Client: Which surface of the target, molybdenum cofactor guanylyltransferase from Paraliobacillus, does my nanobody cover?

The target sequence is: MDEKIMGVLLAGGQSKRFGSPKMFAERNGIAFFKHSLQALAPFVSKTCIVTLSSECKAFLHLDQNVKIITDLEAFQSQGPLAGILSGMVSEPADWYLVVPTDTPFIEKSIIKQLLDKRENDKQAIIPNVNGHLQPLIGLYHHSTQKVILHLLENDQRSVFNLLNQIIVKECKFDDDRPFLNINHRSDYHNYIKNEENT

The starting nanobody is: QVQLVESGGGSVQAGGSLRLSCAASGYTDSIKQMAWFRQAPGKGDERVAVIIRNIDYANYADSVKGRFTISQDNAKNTVYLQMNSLKPEDTALYYCASFLGDVYYEDYRNWGQGTQVTVSS

In silico complex, binder last:
């Protein structure tokens, strides 16, 4: 009845366009990565934060059931698929709930809707937001581990290559706000500073 | 802390074989990956082979594919490097590395002292 769900927080993003590590920028006084972690926390037995070795100390003193890891040595710096695989290898689970650190508007209700769509014959539950897939906020069955490993062995690093080779269920959303990526200072001003000023 | 001790190095003629061992002690339950590196004279370090222990997955440098095999004996906390069809360019200091699954510990990566392999023509 109760499936084990592991959180995988992808924290290895580049910050060149943002001017600082974007995962530590704040919305309402709370760092971006903490918004993502809070959205996951009610639904997972454990969360792993997949980060760069140079940034590991920034995640010290997090409470309960949070593990900090880097990419597997075999697949260092090979993008989101490597991060997802590293999380899967670090902790066995039935499902892996993947969220990046640059989505500070993500909500528990979105996560709940993805979890409610789980089916035994589906390998991933992926948001479709106004016709666009959002695969880095998604639910991945443990059976995708072997597919991801095969893709990385063949230098195929796109998450969309994964989706083309597995059985995906799409979960439709009409509101794009929870899925907004804050990747540039202009995004920050458009969506966070304007919110704080109103 | 993890401690790594290599053995099995030596001198061999081209075409020969050697088997290296790396025994781990300390926090061995936390070791998720082990690897063999080598440093040849005048060259940088090369990762020769890596094993992801809990899924028994091995990956190799192109320079050694088909000739070298990494394997493990989890009961002895030991990894091996079987080196066949050795070439003079395989001459190097070979050393073992371990990688813990949680980077919270300062010593999540550990290195052995190495064992010399010399391949003569």
């Amino acid at each position: 009845m109760d499936e084990k769900i592991m959180g995988v927080l992808l924290a290895g993003g580049q910050s060149k366009r943002f001017g600082s590590p974007k995962m530590f920028a704040e919305r309402n006084g709370i760092a971006f990565f903490k918004h993502s972690l809070q959205a996951l926390a009610p639904f997972v037995s454990k969360t792993c934060i997949v980060t760069l070795s140079s940034e590991c100390k920034a995640f010290l003193h997090l409470d309960q059931n949070v593990k900090i890891i880097t990419d597997l040595e075999a697949f260092q710096s090979q993008g989101p698929l490597a991060g997802i695989l590293s999380g899967m290898v670090s902790e066995p689970a039935d499902w892996y709930l993947v969220v990046p650190t640059d989505t500070p508007f993500i909500e528990k209700s979105i996560i709940k809707q993805l979890l409610d769509k789980r089916e035994n014959d589906k390998q991933a539950i992926i948001p479709n937001v106004n016709g666009h897939l959002q695969p880095l906020i998604g639910l991945y069955h443990h059976s995708t581990q072997k597919v991801i490993l095969h893709l990385l062995e063949n230098d195929q690093r796109s998450v969309f290559n994964l989706l083309n080779q597995i059985i995906v269920k799409e979960c439709k959303f009409d509101d794009d706000r929870p899925f907004l990526n804050i990747n540039h200072r202009s995004d920050y001003h458009n969506y966070i500073k304007n919110e704080e000023n109103t | 802390q993890v401690q790594l001790v290599e053995s099995g190095g030596g001198s061999v003629q081209a075409g020969g074989s050697l088997r290296l061992s790396c025994a781990a002690s300390g926090y061995t339950d936390s070791i998720k990956q082990m690897a063999w590196f080598r440093q040849a004279p005048g060259k940088g370090d090369e990762r020769v082979a890596v094993i992801i222990r809990n899924i028994d997955y091995a990956n190799y440098a192109d320079s050694v594919k088909g000739r070298f095999t990494i394997s493990q004996d989890n009961a002895k906390n030991t990894v091996y490097l079987q080196m066949n069809s050795l070439k003079p360019e395989d001459t190097a200091l070979y050393y073992c590395a371990s990688f813990l699954g949680d980077v919270y510990y300062e010593d999540y990566r550990n290195w052995g002292q190495g064992t010399q392999v010399t391949v003569s023509s």

Consultant: It covers a strand, the loop after it and neighbouring helices. Binder CDR3 lies along the strand at target I68, CDR1 and framework R47 meet the loop at target L72 and E73, and CDR2 reaches helical target residues V89, L149 and E153. Numbering is sequential along each chain, not an antibody scheme. Every effect comes from a model's assessment of the interface, so structures and outcomes alike are computed, not measured.

Client: The starting design is our template, the best so far, and edits always refer to the binder. D102 rests against target K67. Does D102T help or harm predicted binding?

Consultant: Neither, really. Threonine trades that contact for a hydrogen bond to the target's I68 backbone, apparently an even exchange. The template stays.

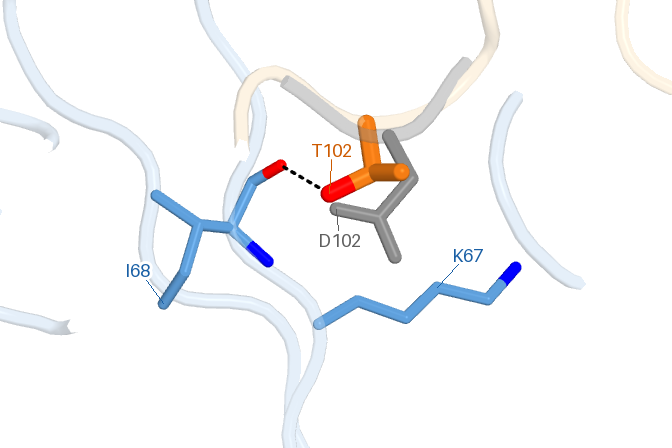
D102T beside target K67 and I68, with the old side chain gray, the new one orange and target residues blue. In every panel, a dashed line is a polar contact in that particular model; a bond that most other predictions lack is treated as absent in the text.

Client: F99 in CDR3 lies against target E73. Is complex formation favoured or disfavoured by F99A?

Consultant: Strongly disfavoured, the model predicts, and no reliable pose emerges. Alanine removes the ring, which probably supports both the E73 contact and the shape of CDR3.

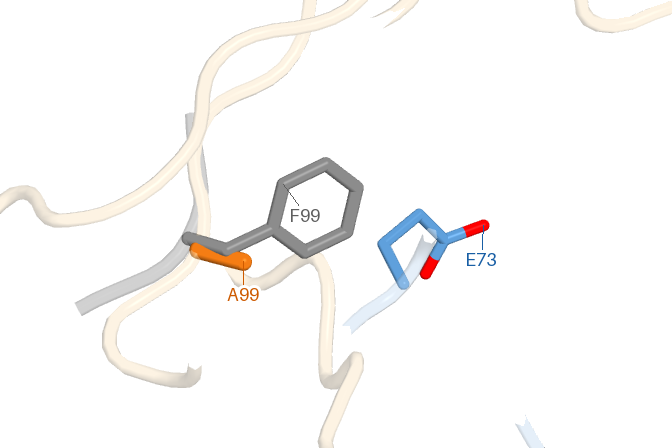
F99A near target E73, overlaid on the template's pose.

Client: K32 in CDR1 only grazes target S90. Does K32H sacrifice predicted binding strength?

Consultant: No, it is roughly preserved. Histidine settles against target V89, and binder N59 picks up target A74, but these contacts seem to add little. We keep lysine.

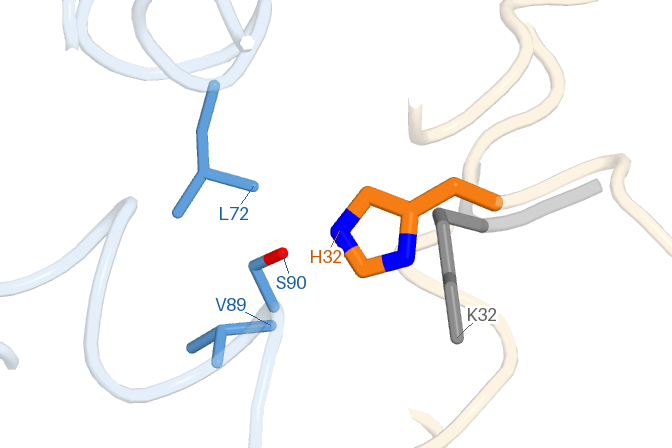
K32H with target L72, V89 and S90.

Client: Y57 in CDR2 contacts target F75, L149 and E153, and hydrogen-bonds to E153. Compared with the template, does Y57L improve binding?

Consultant: No, predicted binding declines sharply, leaving no trustworthy pose. Leucine is hydrophobic but offers a carboxylate no hydrogen bond, so this site may want a polar group.

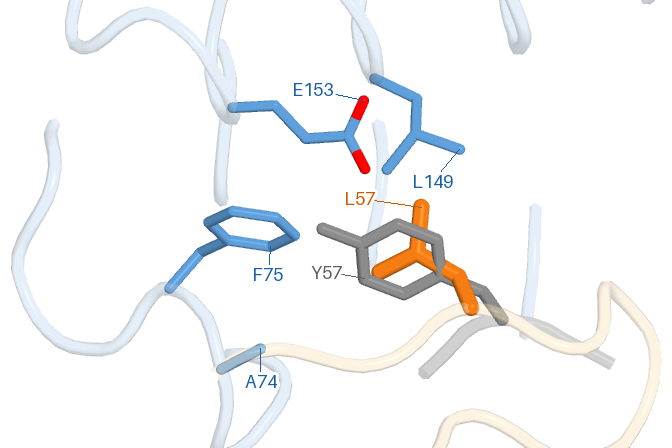
Y57L with target F75, L149 and E153.

Client: Take Q33E, Y57H, F99A and Y108W together. Q33 contacts target L72 and E73, bonding to the latter's backbone. Y57 and F99 sit as described, and Y108 brushes target S53. Does the set favour binding?

Consultant: It heavily disfavours predicted binding, and the model cannot place the binder with confidence. F99A alone does as much, so the other edits cannot be judged here.

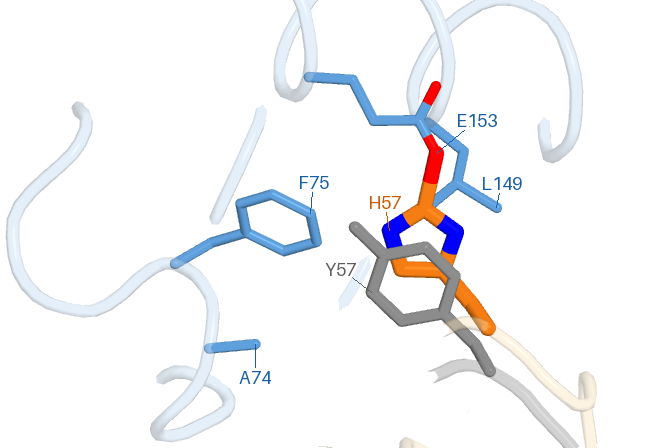
Y57H with target F75, L149 and E153.

Client: I55 lightly touches target V89, Q145 and L149. Is the I55V variant a weaker or stronger partner?

Consultant: Weaker, by prediction. Valine keeps only a faint touch on Q145, and binder Y57 loses its hydrogen bond to target E153. The longer side chain may help seat CDR2 against the helices.

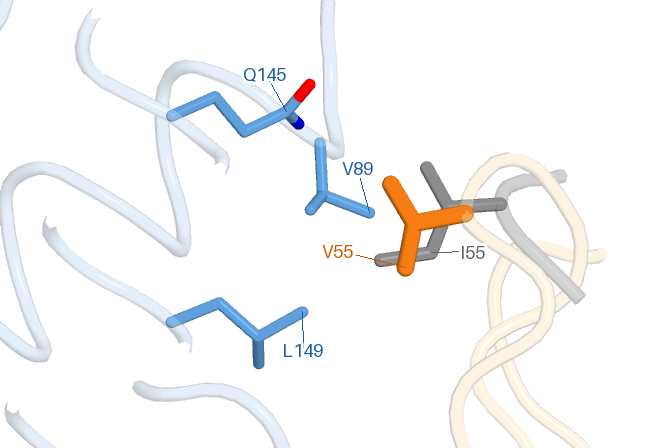
I55V with target V89, Q145 and L149.

Client: Y57 meets target F75, L149 and E153, while N59 and Y108 skim target A74 and S53 respectively. Do Y57V, N59H and Y108L together help or harm?

Consultant: They greatly harm predicted binding, and no dependable pose appears. Valine, like leucine, cannot hydrogen-bond to E153 through its side chain, making it a plausible but unisolated cause.

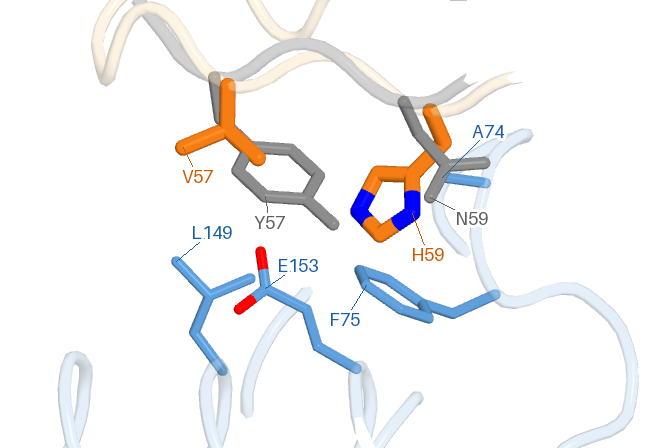
Y57V and N59H with target A74, F75, L149 and E153.

Client: Consider K32I, V50A, Y57N and Y104H. K32 grazes target S90, V50 contacts target E73 and A74, Y57 sits by target E153, and Y104 leans on target L60. Is complex formation favoured?

Consultant: Disfavoured, in the model. I32 brushes target L72 and V89, N57 keeps L149 and the E153 bond, and H104 adds target I68. However, A50 has no steady contact and binder V103 loses target I69. That lost packing may be the cost, though no single edit can be blamed.

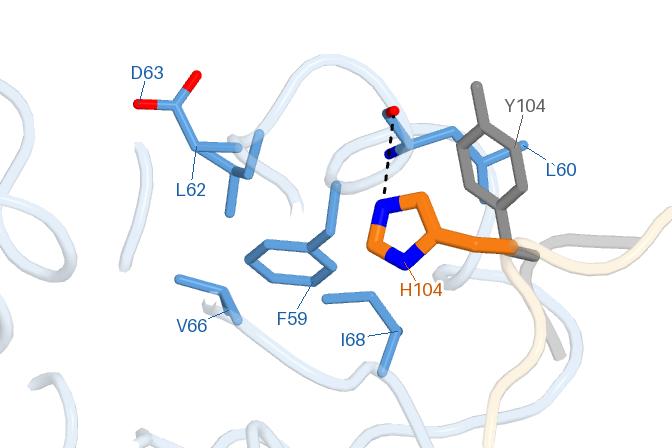
Y104H with target residues including L60 and I68.

Client: I52 in CDR2 sits against target L72 and V89. Does I52T sacrifice binding strength?

Consultant: Yes, much predicted strength is sacrificed, and the pose becomes uncertain. Threonine is smaller and polar, probably a poor match for these two hydrophobic side chains.

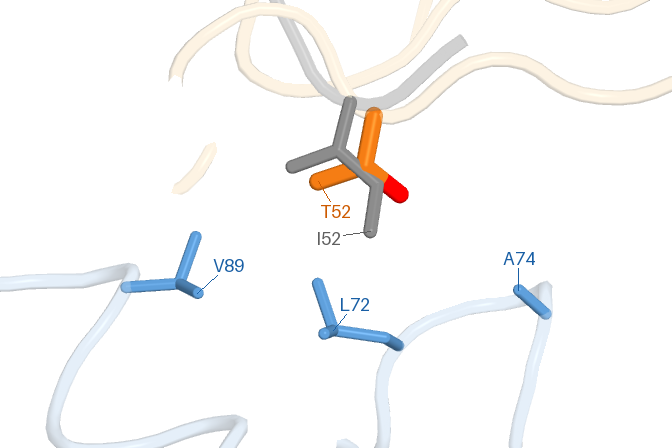
I52T with target L72, A74 and V89.

Client: Back to Y57 and its contacts with target F75, L149 and E153. Does Y57N alone improve on the template?

Consultant: No, predicted binding is on a par, so the template stands. Asparagine gives up F75 but retains L149 and the E153 hydrogen bond, while binder N59 gains target A74. Set beside leucine, this suggests polarity matters more here than an aromatic ring.

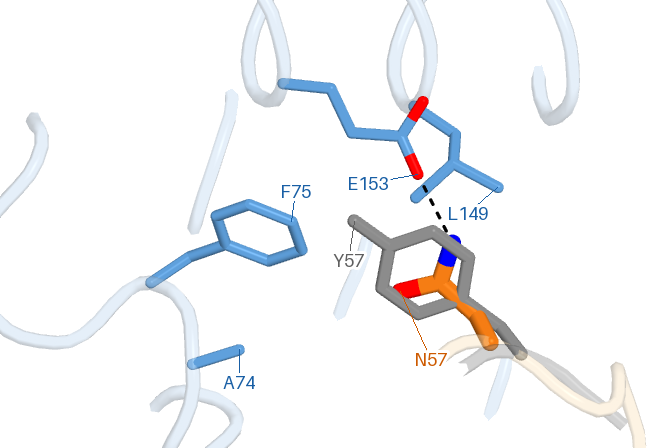
Y57N with target F75, L149 and E153.

Client: Q33 lies on target L72 and E73 and bonds to the E73 backbone. Does Q33V favour binding or disfavour it?

Consultant: It is predicted to disfavour it severely, with no convincing pose. Valine probably lacks both the reach and the polar tip needed to engage that backbone.

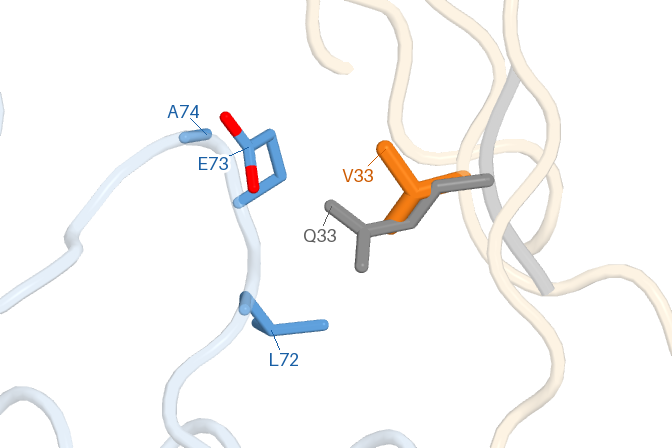
Q33V with target L72, E73 and A74.

Client: Y104 in CDR3 leans on target L60. Is the Y104S variant a weaker or stronger partner?

Consultant: Stronger, the prediction says, and it becomes the template. Serine only skims target L60 and I68, and binder N59 gains target A74. The contacts do not really explain the gain; perhaps losing the bulky ring lets CDR3 settle.

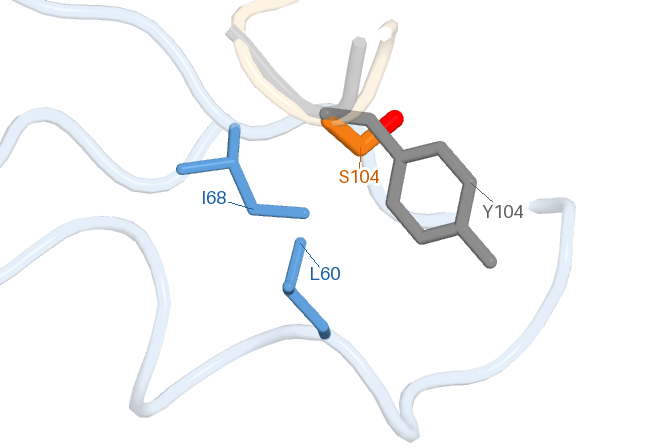
Y104S with target L60 and I68.

Client: Q33 still contacts target L72 and E73, with its backbone bond. Does Q33E help or harm?

Consultant: It helps predicted binding and is carried forward. Glutamate keeps those contacts and adds a hydrogen bond to the target's A74 backbone. Binder I52 also gains A74, while N59 loses it. An acid beside target E73 looks unpromising, but a carboxylate can accept bonds from successive backbone NH groups, and binder R47 may offset the charge.

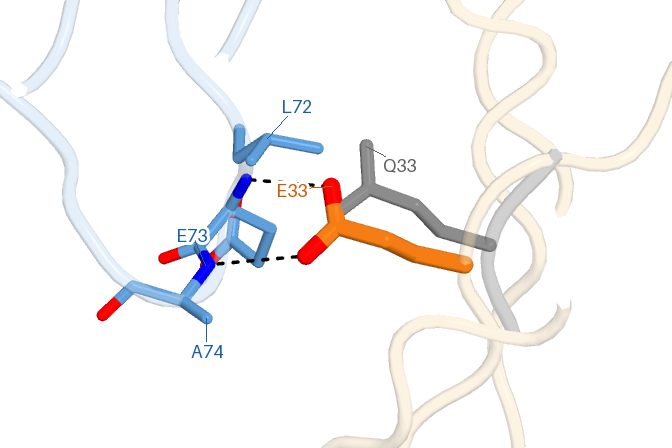
Q33E with target L72, E73 and A74.

Client: In this template, N54 bonds to the target's V89 backbone, Y57 contacts target F75, L149 and E153 without a hydrogen bond, and G101 skims target I68, I69 and T70. Do N54S, Y57H and G101L favour complex formation?

Consultant: They do, by prediction, and all join the template. S54 merely brushes V89, while H57 contacts L149 and hydrogen-bonds to E153. L101 nestles against target I69 and L72 and pairs backbone to backbone with T70. The added hydrophobic packing and new bonds plausibly outweigh the lost bond, but the credit cannot be divided.

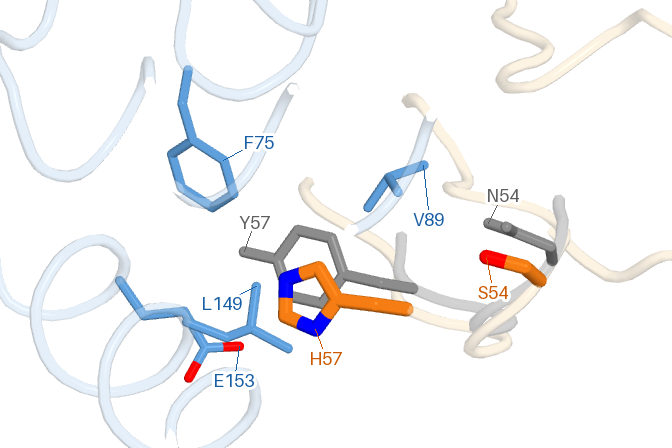
Y57H and N54S with target F75, V89, L149 and E153.

Client: A58 has no lasting target contact. Does A58G sacrifice predicted strength?

Consultant: No, it holds about level, and the template is unchanged. Glycine just reaches target E153. Binder N59 gains target A74 and a bond to E153, while I52 loses target L72 and A74, so the shifts may cancel.

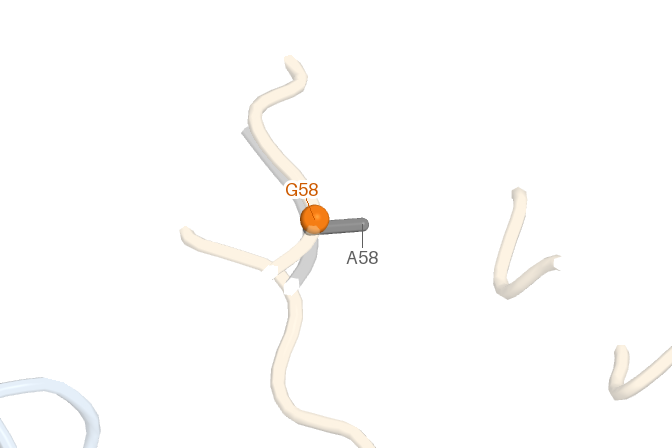
A58G, with no target residue close enough to be drawn.

Client: S30 and A58 lack steady contacts, I55 now rests on target L149, and N59 on target F75. Compared with the template, do S30L, I55L, A58G and N59L improve binding?

Consultant: Yes, predicted binding improves, making this the template. L55 moves onto target Q145, L59 covers F75 and E153, and G58 grazes E153, while L30 makes no steady contact. Binder L101 gains target S90, though I52 loses target L72 and A74. Better helix and loop coverage may explain it, but only A58G has a separate result, and that is neutral.

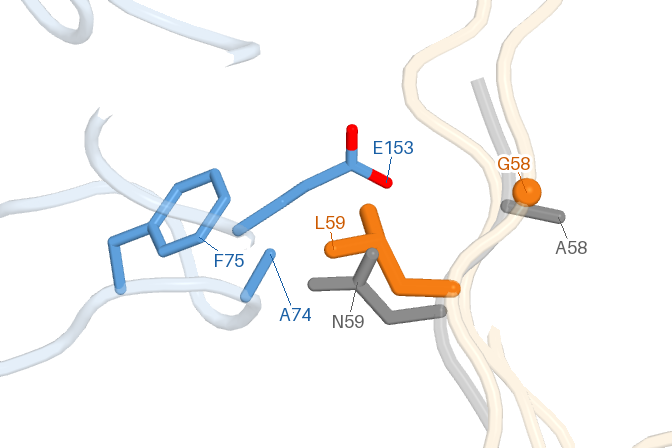
N59L and A58G with target A74, F75 and E153.

Client: K32 now contacts target S90, I52 holds target V89, S54 brushes target V89 and Q145, and L101 meets target I69, T70, L72 and S90. Do K32G, I52R, S54D and L101Y favour binding?

Consultant: They strongly disfavour predicted binding, and no credible pose remains. Arginine puts charge where threonine already fares badly, and tyrosine may crowd the leucine's niche, but neither edit is isolated.

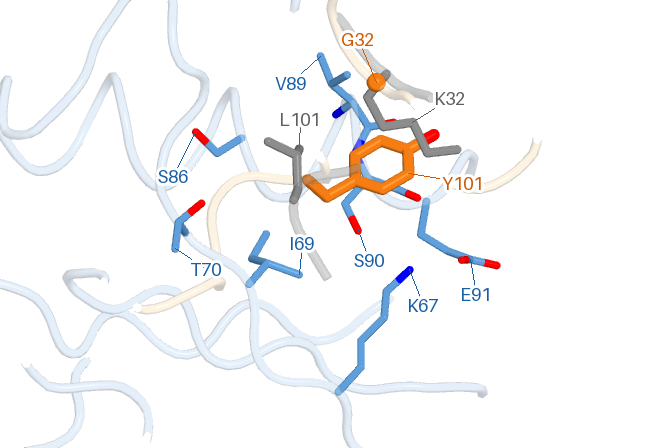
L101Y and K32G near target I69, T70, V89 and S90, overlaid on the template's pose.

Client: With K32 on target S90, V50 on target A74 and L101 in that same niche, is the K32D, V50H and L101R variant a weaker or stronger partner?

Consultant: Much weaker, the model indicates. D32 has no steady contact, H50 presses on target E73 and A74, and R101 only skims target I69, V89 and S90, without the T70 bond. Binder R47 loses its salt bridge to E73, although R109 forms one. Charge in a largely hydrophobic niche and crowding near E73 could both contribute.

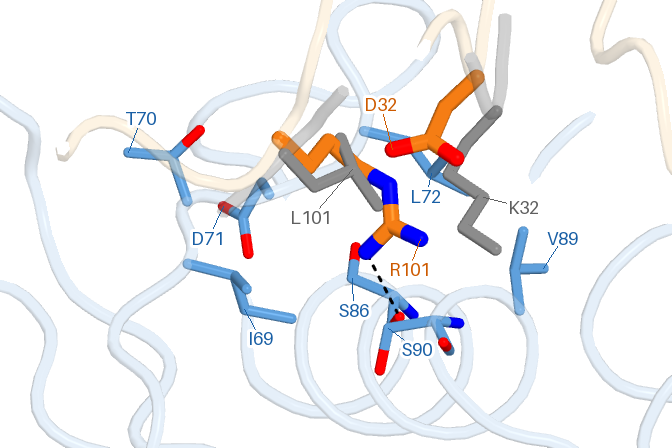
L101R and K32D with target I69, T70, L72, V89 and S90.

Client: Which design is best overall?

Consultant: The current template, carrying S30L, Q33E, N54S, I55L, Y57H, A58G, N59L, G101L and Y104S. Its predicted binding is far better than the starting design's, with a confidently modelled interface.

Its sequence is: QVQLVESGGGSVQAGGSLRLSCAASGYTDLIKEMAWFRQAPGKGDERVAVIIRSLDHGLYADSVKGRFTISQDNAKNTVYLQMNSLKPEDTALYYCASFLLDVSYEDYRNWGQGTQVTVSS

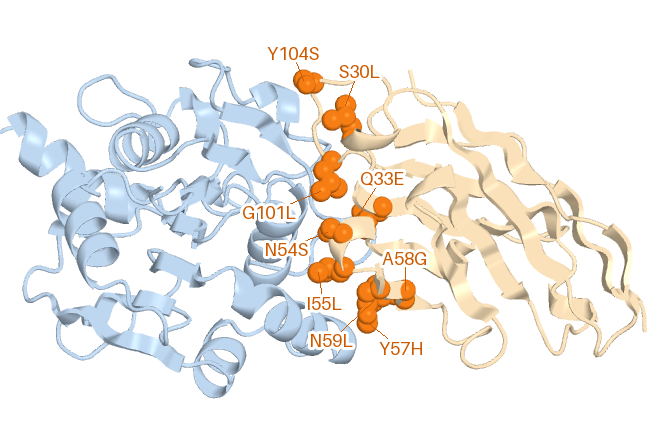
The whole final complex, with the target pale blue, the binder pale orange and side chains that differ from the start as orange spheres.

Client: What does this target want from a binder?

Consultant: At the target's L72 to A74 loop, the predictions favour binder E33 bonding to the backbone, R47 pairing with E73, and F99's ring alongside. They favour hydrophobic I52 against target V89, and a polar residue at binder 57, such as histidine, able to bond to target E153. Along the strand, the best design pairs the backbones of binder V103 and L101 with target I68 and T70, and does better with serine than tyrosine at 104. Leucines at binder 55, 59 and 101 look suitable, though each arrives in a group.

The predictions argue against alanine at 99, valine at 33 or 55, threonine at 52 and a purely aliphatic residue at 57. With less certainty, they also discourage changing V50, or putting arginine at 52 or arginine or tyrosine at 101.